# Mutations in a minibinder for a Hymenobacter single-stranded DNA-binding protein

The target is single-stranded DNA-binding protein from Hymenobacter.

Target sequence: MHQLTLTGHIGKDAIVRDAHGAKAISFSVAVNETHSKNNEKVETTTWYDCTIWRGSDEKTTIADYLKEGQQVLIQGKPKPGVYKNAQGDWVPTIEVRVTSYELLGRKPASQSTEASAEYEAAGGFIADDSKR

Starting binder sequence: GGIPLDPSNVFFAKEILRNLAGDEESAEVLSDPEASIEEYRENIRKSEDRIENGDLSEDAREAYRYMAEILKEYLRQEEAANQ

Predicted complex (target, then binder):
């Protein structure tokens, strides 16, 4: 078994693509860390490239909640990767085929539970969705 | 406009090349820092040839179209850096 678990924030709204016979929900997750280097505070961001595969008859409504800034818990199979950014620099990343996910966040104590229930019903369950 | 170079676009391109076109070698090109500009051009030409002249499913054709767009953006960045 080869699995990674992380929490982080969605970088850009997820993109849903219909690849004949299957659907792919693609999104990036940023994990921010702060550490000291040479007595200076340094902030670093690790980017994870995540894909949730869905069958052709499965819903993709979870993508409506995978919006920029949304905090998520992701579990999946990692693989090292790199991509070339707009400046032409190679930036390391970790590719993740998502096997389970959870949307994180607080609901206000006084807020209606309808929004929370919809959020959980739309895709807040933990699913063991390994790629076919 | 255009295909932005961000981690999700590159990973998506690699995944559809692997899963829909069955082409691991092409997927590896997208994340190979040792690949030359000449290799990018060659792979763009091959991808476009596959799109135009290949006996491919619609999904595979889309995968190669996406790959070609990513590689063209790689070339654009390389040409800008060498100005």
């Amino acid at each position: 078994m080869h699995q990674l678990t992380l929490t982080g924030h969605i970088g850009k709204d997820a993109i849903v693509r219909d690849a004949h016979g299957a659907k792919a929900i693609s999104f990036s997750v940023a994990v921010n860390e702060t550490h000291s280097k040479n007595n200076e505070k340094v902030e670093t961001t690790t980017w994870y490239d995540c894909t949730i595969w869905r069958g052709s008859d499965e819903k993709t409504t979870i993508a409506d909640y995978l919006k920029e800034g949304q905090q998520v818990l992701i579990q999946g199979k990692p693989k090292p990767g790199v991509y070339k950014n707009a400046q032409g620099d190679w930036v390391p990343t970790i590719e993740v085929r998502v096997t389970s996910y959870e949307l994180l966040g607080r609901k206000p104590a006084s807020q209606s539970t309808e929004a929370s229930a919809e959020y959980e019903a739309a895709g807040g369950f933990i699913a063991d969705d390994s790629k076919r | 406009g255009g295909i932005p170079l961000d981690p999700s676009n590159v990973f998506f391109a690699k995944e559809i090349l692997r899963n829909l076109a069955g082409d691991e070698e092409s997927a590896e090109v997208l994340s190979d820092p040792e690949a030359s500009i000449e290799e990018y051009r060659e792979n763009i030409r091959k991808s476009e040839d596959r799109i135009e002249n290949g006996d491919l499913s619609e999904d595979a054709r889309e995968a190669y179209r996406y790959m070609a767009e990513i590689l063209k953006e790689y070339l654009r960045q390389e040409e800008a850096a060498n100005q």

Binding was never measured, and every structure and outcome described here is a computed prediction.

## The binder's helices and connecting loop

The first trial puts tyrosine in place of Phe12, in the binder's first helix, and leucine in place of Gln77, in its fourth. The starting design has no reliably modelled position on the target, so the old residues have no assignable contacts. Predicted affinity is much higher, and both mutations are carried forward. Tyr12 lies against the target's Arg17, Ala24 and Trp53, and Leu77 against its Lys84 and Ala86. A ring and an aliphatic side chain plausibly suit these partly nonpolar surfaces, though their contributions cannot be separated.

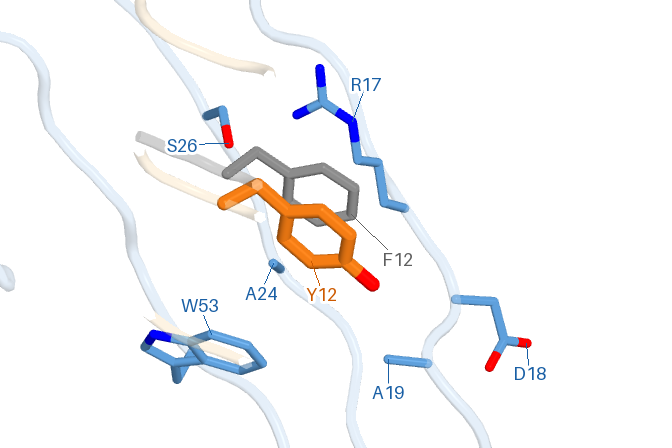
Tyrosine in place of Phe12 near the target's Arg17, Ala24 and Trp53, with the old side chain gray, the new one orange and target residues blue. Dashes in these pictures mark polar contacts in a single prediction; the text counts only contacts that most of the models share.

Trial 2 combines aspartate in place of Ser8, which hydrogen-bonds from the first helix to the target's Arg17, with glutamate in place of Asp32, a loop residue grazing the target's Trp90. The pair is predicted to weaken binding and is dropped. Glu32 still only grazes Trp90. Asp8 forms a salt bridge with the target's Lys12, but loses the Arg17 bond and sits near the target's negatively charged Asp49, which may outweigh the gain.

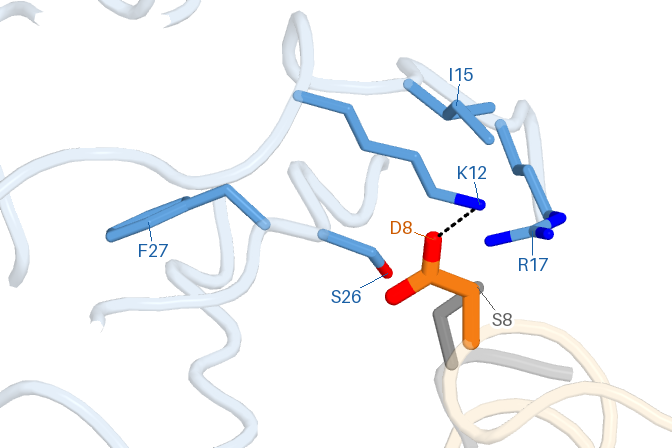
Aspartate in place of Ser8, with the target's Lys12, Arg17 and Ser26.

Trial 3 places proline in place of Leu20, a first-helix residue just reaching the target's Ala19, and aspartate in place of Ser31, a loop residue hydrogen-bonded to the backbone of the target's Val82. Compared with the best design so far, the complex is predicted to be greatly destabilized. No dependable binding position remains. Proline may distort the helix, and aspartate cannot donate a hydrogen bond as serine does, so either could be responsible.

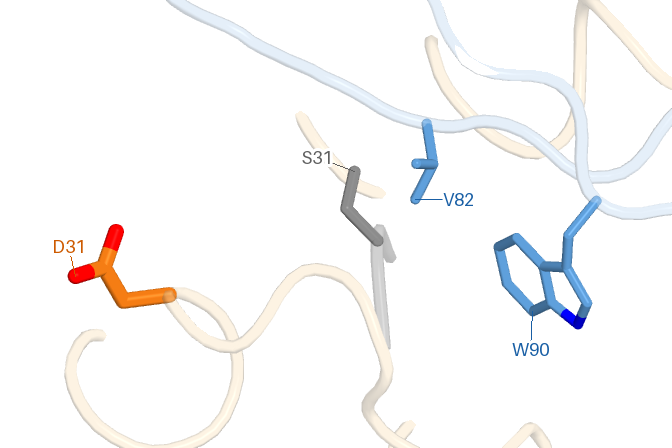
Aspartate in place of Ser31, overlaid on the earlier design's pose, with the target's Val82 and Trp90.

## The N-terminal loop and the first helix

Trial 4 tests tyrosine in place of Leu5, which rests on the target's Asn85 from the binder's N-terminal loop. Predicted affinity is lower, and leucine stays. Tyr5 lies against the target's Lys84 and hydrogen-bonds to its backbone, while binder Val10 and Ile16 lose their packing on the target's Tyr83 and Trp53, respectively. The larger ring may shift how the first helix sits.

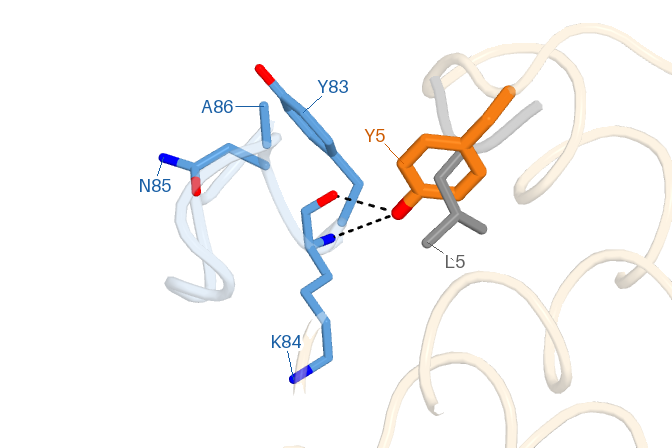
Tyrosine in place of Leu5, with the target's Tyr83, Lys84 and Asn85.

Trial 5 uses phenylalanine in place of Leu5, again the residue touching Asn85, and aspartate in place of Arg18, which lies against the target's similarly charged Lys79. Together they are predicted to weaken binding severely, and neither is kept. The binder can no longer be placed with confidence. Reversing the charge beside Lys79 might seem helpful, but its effect cannot be told apart from that of the ring at position 5.

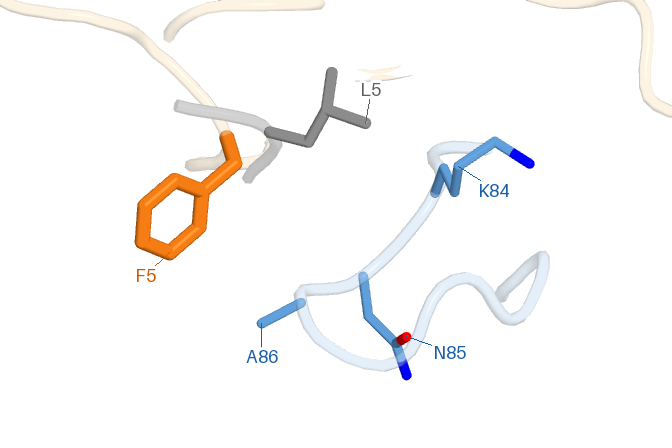
Phenylalanine in place of Leu5, with the target's Lys84, Asn85 and Ala86.

Trial 6 has threonine in place of Asp6, a loop residue in marginal contact with the target's Lys12 and Tyr83. This mutation is predicted to stabilize the complex greatly, and it joins Tyr12 and Leu77 in the best design so far. Thr6 only brushes Tyr83, so the contacts do not explain the gain. Removing a charge or changing how the loop enters the helix might contribute.

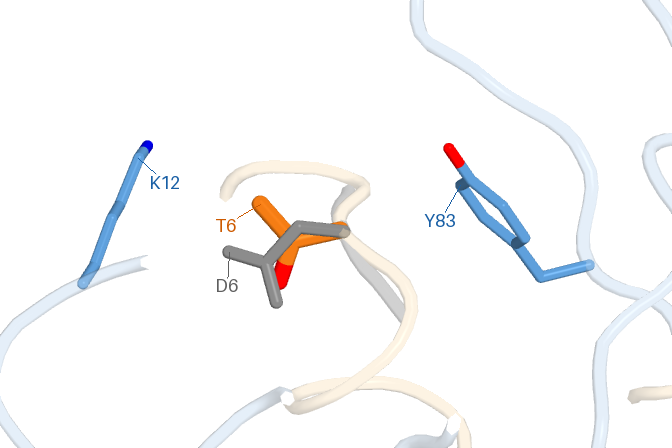
Threonine in place of Asp6, with the target's Lys12 and Tyr83.

Trial 7 introduces lysine in place of Phe11, whose ring extends from the first helix over the target's strand residues Asp49, Thr51, Glu95 and Val96. Predicted affinity is far lower. Lys11 hydrogen-bonds to Thr51 and to the backbones of Asp49 and Val96, and still touches Glu95. Despite the acidic neighbors, these bonds probably cannot repay the loss of broad aromatic packing and the cost of taking a charge out of water.

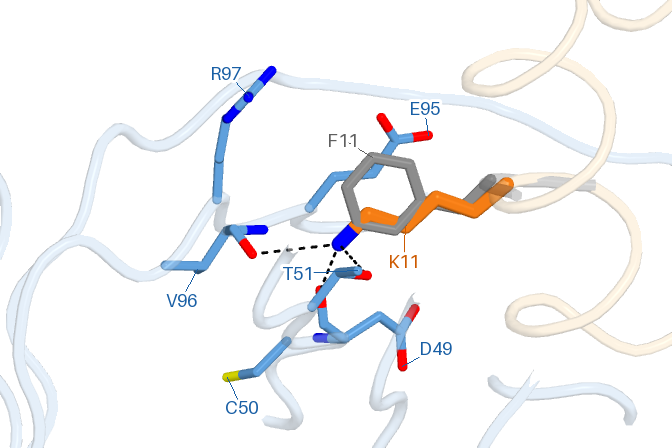
Lysine in place of Phe11, with the target's Asp49, Thr51, Glu95 and Val96.

In trial 8 the mutation is valine in place of Asn9, a first-helix residue hydrogen-bonded to the target's Arg17. It is predicted to destabilize the complex severely. The binder has no settled position on the target. Valine's side chain cannot hydrogen-bond and is a modest helix former, so the lost Arg17 bond, poorer helix geometry or both may be the cause.

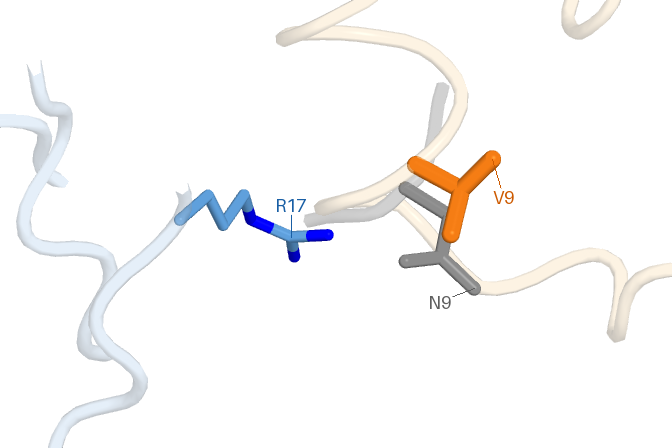
Valine in place of Asn9, overlaid on the earlier design's pose, with the target's Arg17.

Trial 9 tests phenylalanine in place of Leu5 on its own, with Thr6 now present and the leucine still resting on the target's Asn85. Binding is predicted to be much weaker. Phe5 only skims the target's Lys84 and Trp90. Binder Pro7, Val10 and Phe11 lose packing on the target's Asp49, Tyr83 and Val96, respectively, and new salt bridges elsewhere apparently do not compensate. As with tyrosine, a ring here seems to unseat the start of the helix.

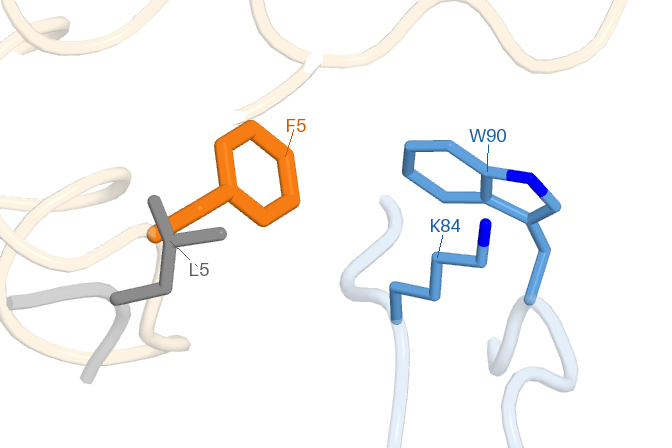
Phenylalanine in place of Leu5, with the old binder overlaid on the new pose, beside the target's Lys84 and Trp90.

Trial 10 puts asparagine in place of Phe11, the ring covering the target's Asp49, Thr51, Glu95 and Val96. Predicted affinity is lower, and phenylalanine is retained. Asn11 hydrogen-bonds to Thr51 and touches Glu95 but covers less surface, and binder Tyr12 loses its packing on the target's Trp53. Both polar replacements suggest that this site favors nonpolar bulk, with the neutral one perhaps easier to bury than lysine.

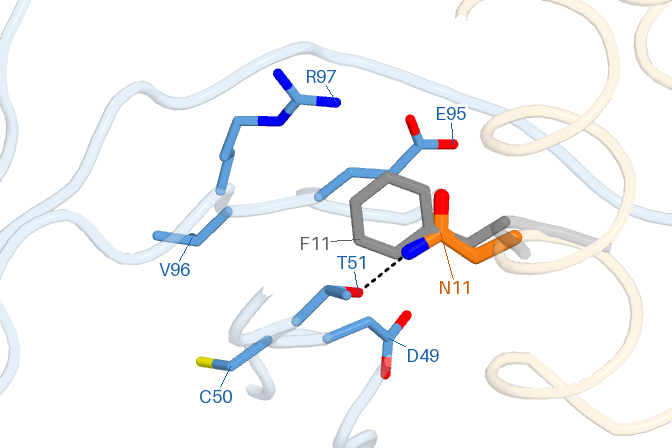
Asparagine in place of Phe11, with the target's Asp49, Thr51, Glu95 and Val96.

## The first and fourth helices and their surroundings

Trial 11 has lysine in place of Arg18, which sits close to the target's positively charged Lys79. Predicted affinity is essentially unchanged, and the best design so far keeps arginine. Lys18 brings the same charge to the same neighbor, which probably explains the similar result.

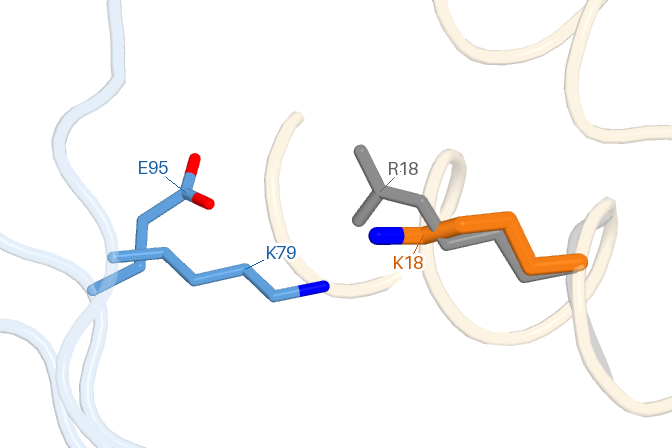
Lysine in place of Arg18, with the target's Lys79 and Glu95.

Trial 12 changes the fourth helix, with alanine in place of Met67, which has no persistent target contact, and glutamine in place of Tyr74, which lies against the target's Lys84 and Trp90. The pair is predicted to destabilize the complex greatly and is set aside. Gln74 keeps only the Lys84 contact, and Ala67 stays clear of the target. Some contacts form elsewhere, but binder Ser31 loses its hydrogen bond to the target's Val82. Either the lost ring or looser packing within the binder might underlie this rearrangement.

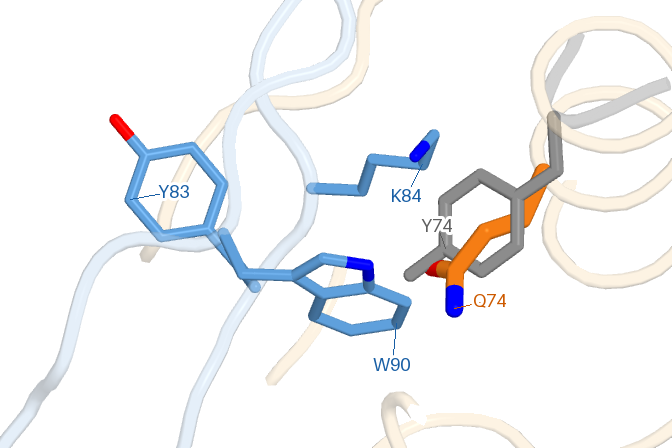
Glutamine in place of Tyr74, with the target's Tyr83, Lys84 and Trp90.

Trial 13 pairs arginine in place of Glu15 with histidine in place of Glu58. In the first helix, Glu15 packs against and hydrogen-bonds to the target's Trp53 and forms a salt bridge with its Arg97, while Glu58 in the fourth helix touches the target's His20. Predicted affinity is much lower. His58 still meets His20. Arg15 lies against Thr51, Trp53 and Arg97 and hydrogen-bonds to Thr51, but the salt bridge is gone. That charge reversal is the likelier cause, although it is not tested alone.

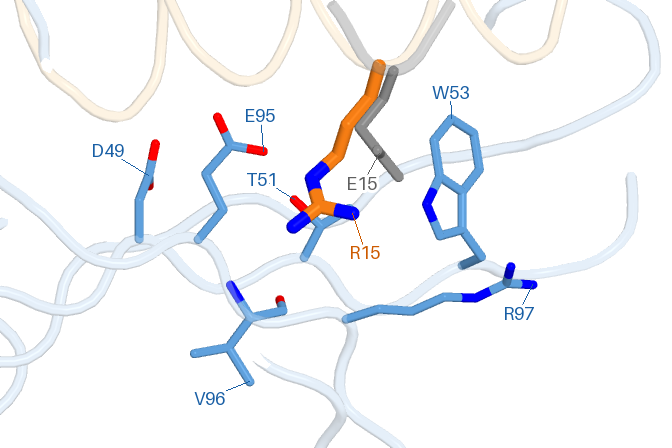
Arginine in place of Glu15, with the target's Thr51, Trp53 and Arg97.

Trial 14 combines glycine in place of Ala63, a fourth-helix residue without lasting target contact, with glutamine in place of Tyr74, the ring against the target's Lys84 and Trp90. The combination is predicted to strengthen binding, and both mutations are carried forward. Gly63 remains away from the target, while Gln74 touches Lys84, now joined there by binder Leu5 and Glu78. The smaller side chain may let them gather around the lysine, but neither mutation can be credited alone. Since trial 12 also contains Gln74, its decline may owe more to the loss of Met67.

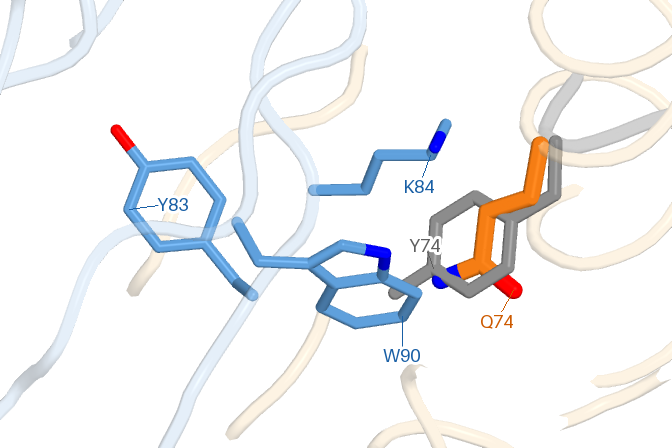
Glutamine in place of Tyr74, beside the target's Lys84 and Trp90.

Trial 15 has leucine in place of Ile16, which lightly touches the target's Ala19 and Trp53 from the first helix, and tyrosine in place of Asn43, a third-helix residue with no stable target contact. Predicted affinity is far lower than for the best design so far. No reliable binding position is found. The sparse original contacts do not explain this, and an effect on the binder's own fold is possible.

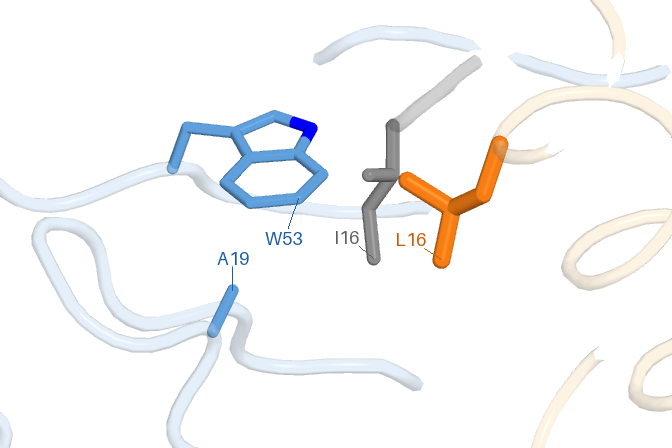
Leucine in place of Ile16, overlaid on the earlier design's pose, with the target's Ala19 and Trp53.

Trial 16 puts glutamate in place of Gly2, in the N-terminal loop, and glycine in place of Leu20, in the first helix. Neither old residue touches the target consistently in this design. The pair is predicted to weaken binding greatly and is dropped. The new residues also lack steady contact. Hydrogen bonds form elsewhere, but binder Tyr12 loses its packing on the target's Ala19, and binder Glu78 its packing on the target's Lys84. Glycine may loosen the helix, though Glu2 could also contribute.

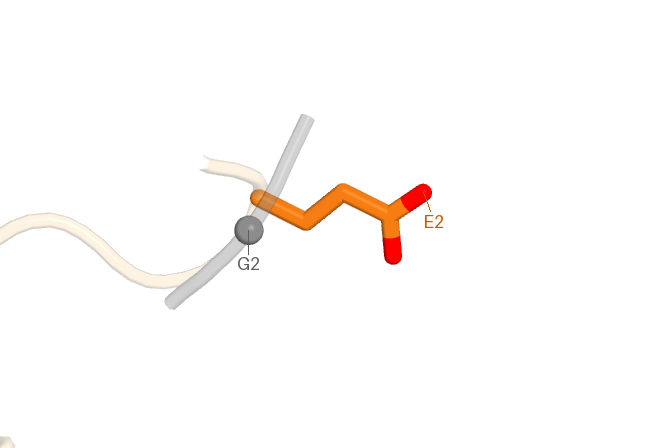
Glutamate in place of Gly2, with no target residue near enough to be drawn.

## The interface as a whole

The best design overall comes from trial 14 and carries Thr6, Tyr12, Gly63, Gln74 and Leu77. Its interface is modelled with confidence, and its predicted affinity is much higher than that of the starting design.

Final binder sequence: GGIPLTPSNVFYAKEILRNLAGDEESAEVLSDPEASIEEYRENIRKSEDRIENGDLSEDAREGYRYMAEILKEQLRLEEAANQ

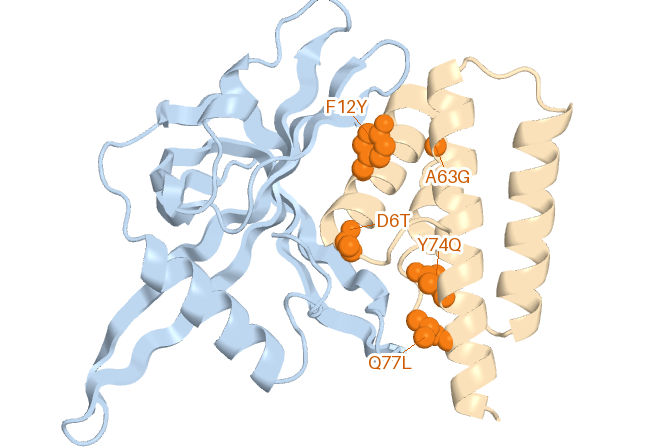
The final complex, with the target pale blue, the binder pale orange and side chains that differ from the start as orange spheres.

The predictions favor a first helix that lays aromatic rings on the target's strands: Phe11 over Asp49, Thr51, Glu95 and Val96, and Tyr12 against Arg17, Ala24 and Trp53. Around them, the favored designs keep neutral hydrogen-bonding residues at binder positions 8 and 9 for the target's Arg17, glutamate at 15 for its Arg97, lysine at 14 for its Glu95, and serine at 31 for its Val82 backbone. Binder position 6 prefers threonine to aspartate, and position 18 accepts arginine or lysine. Binder Leu5, Gln74, Leu77 and Glu78 surround the target's Lys84, while acidic residues at binder positions 58, 59 and 62 meet the target's His20.

The clearest things to avoid are rings at binder position 5, polar side chains at 11 and valine at 9. Paired mutations also argue, less firmly, against a positive charge at 15, proline or glycine at 20 and shortening Met67. On this target, the predictions favor preserving broad packing over trading it for extra hydrogen bonds or salt bridges.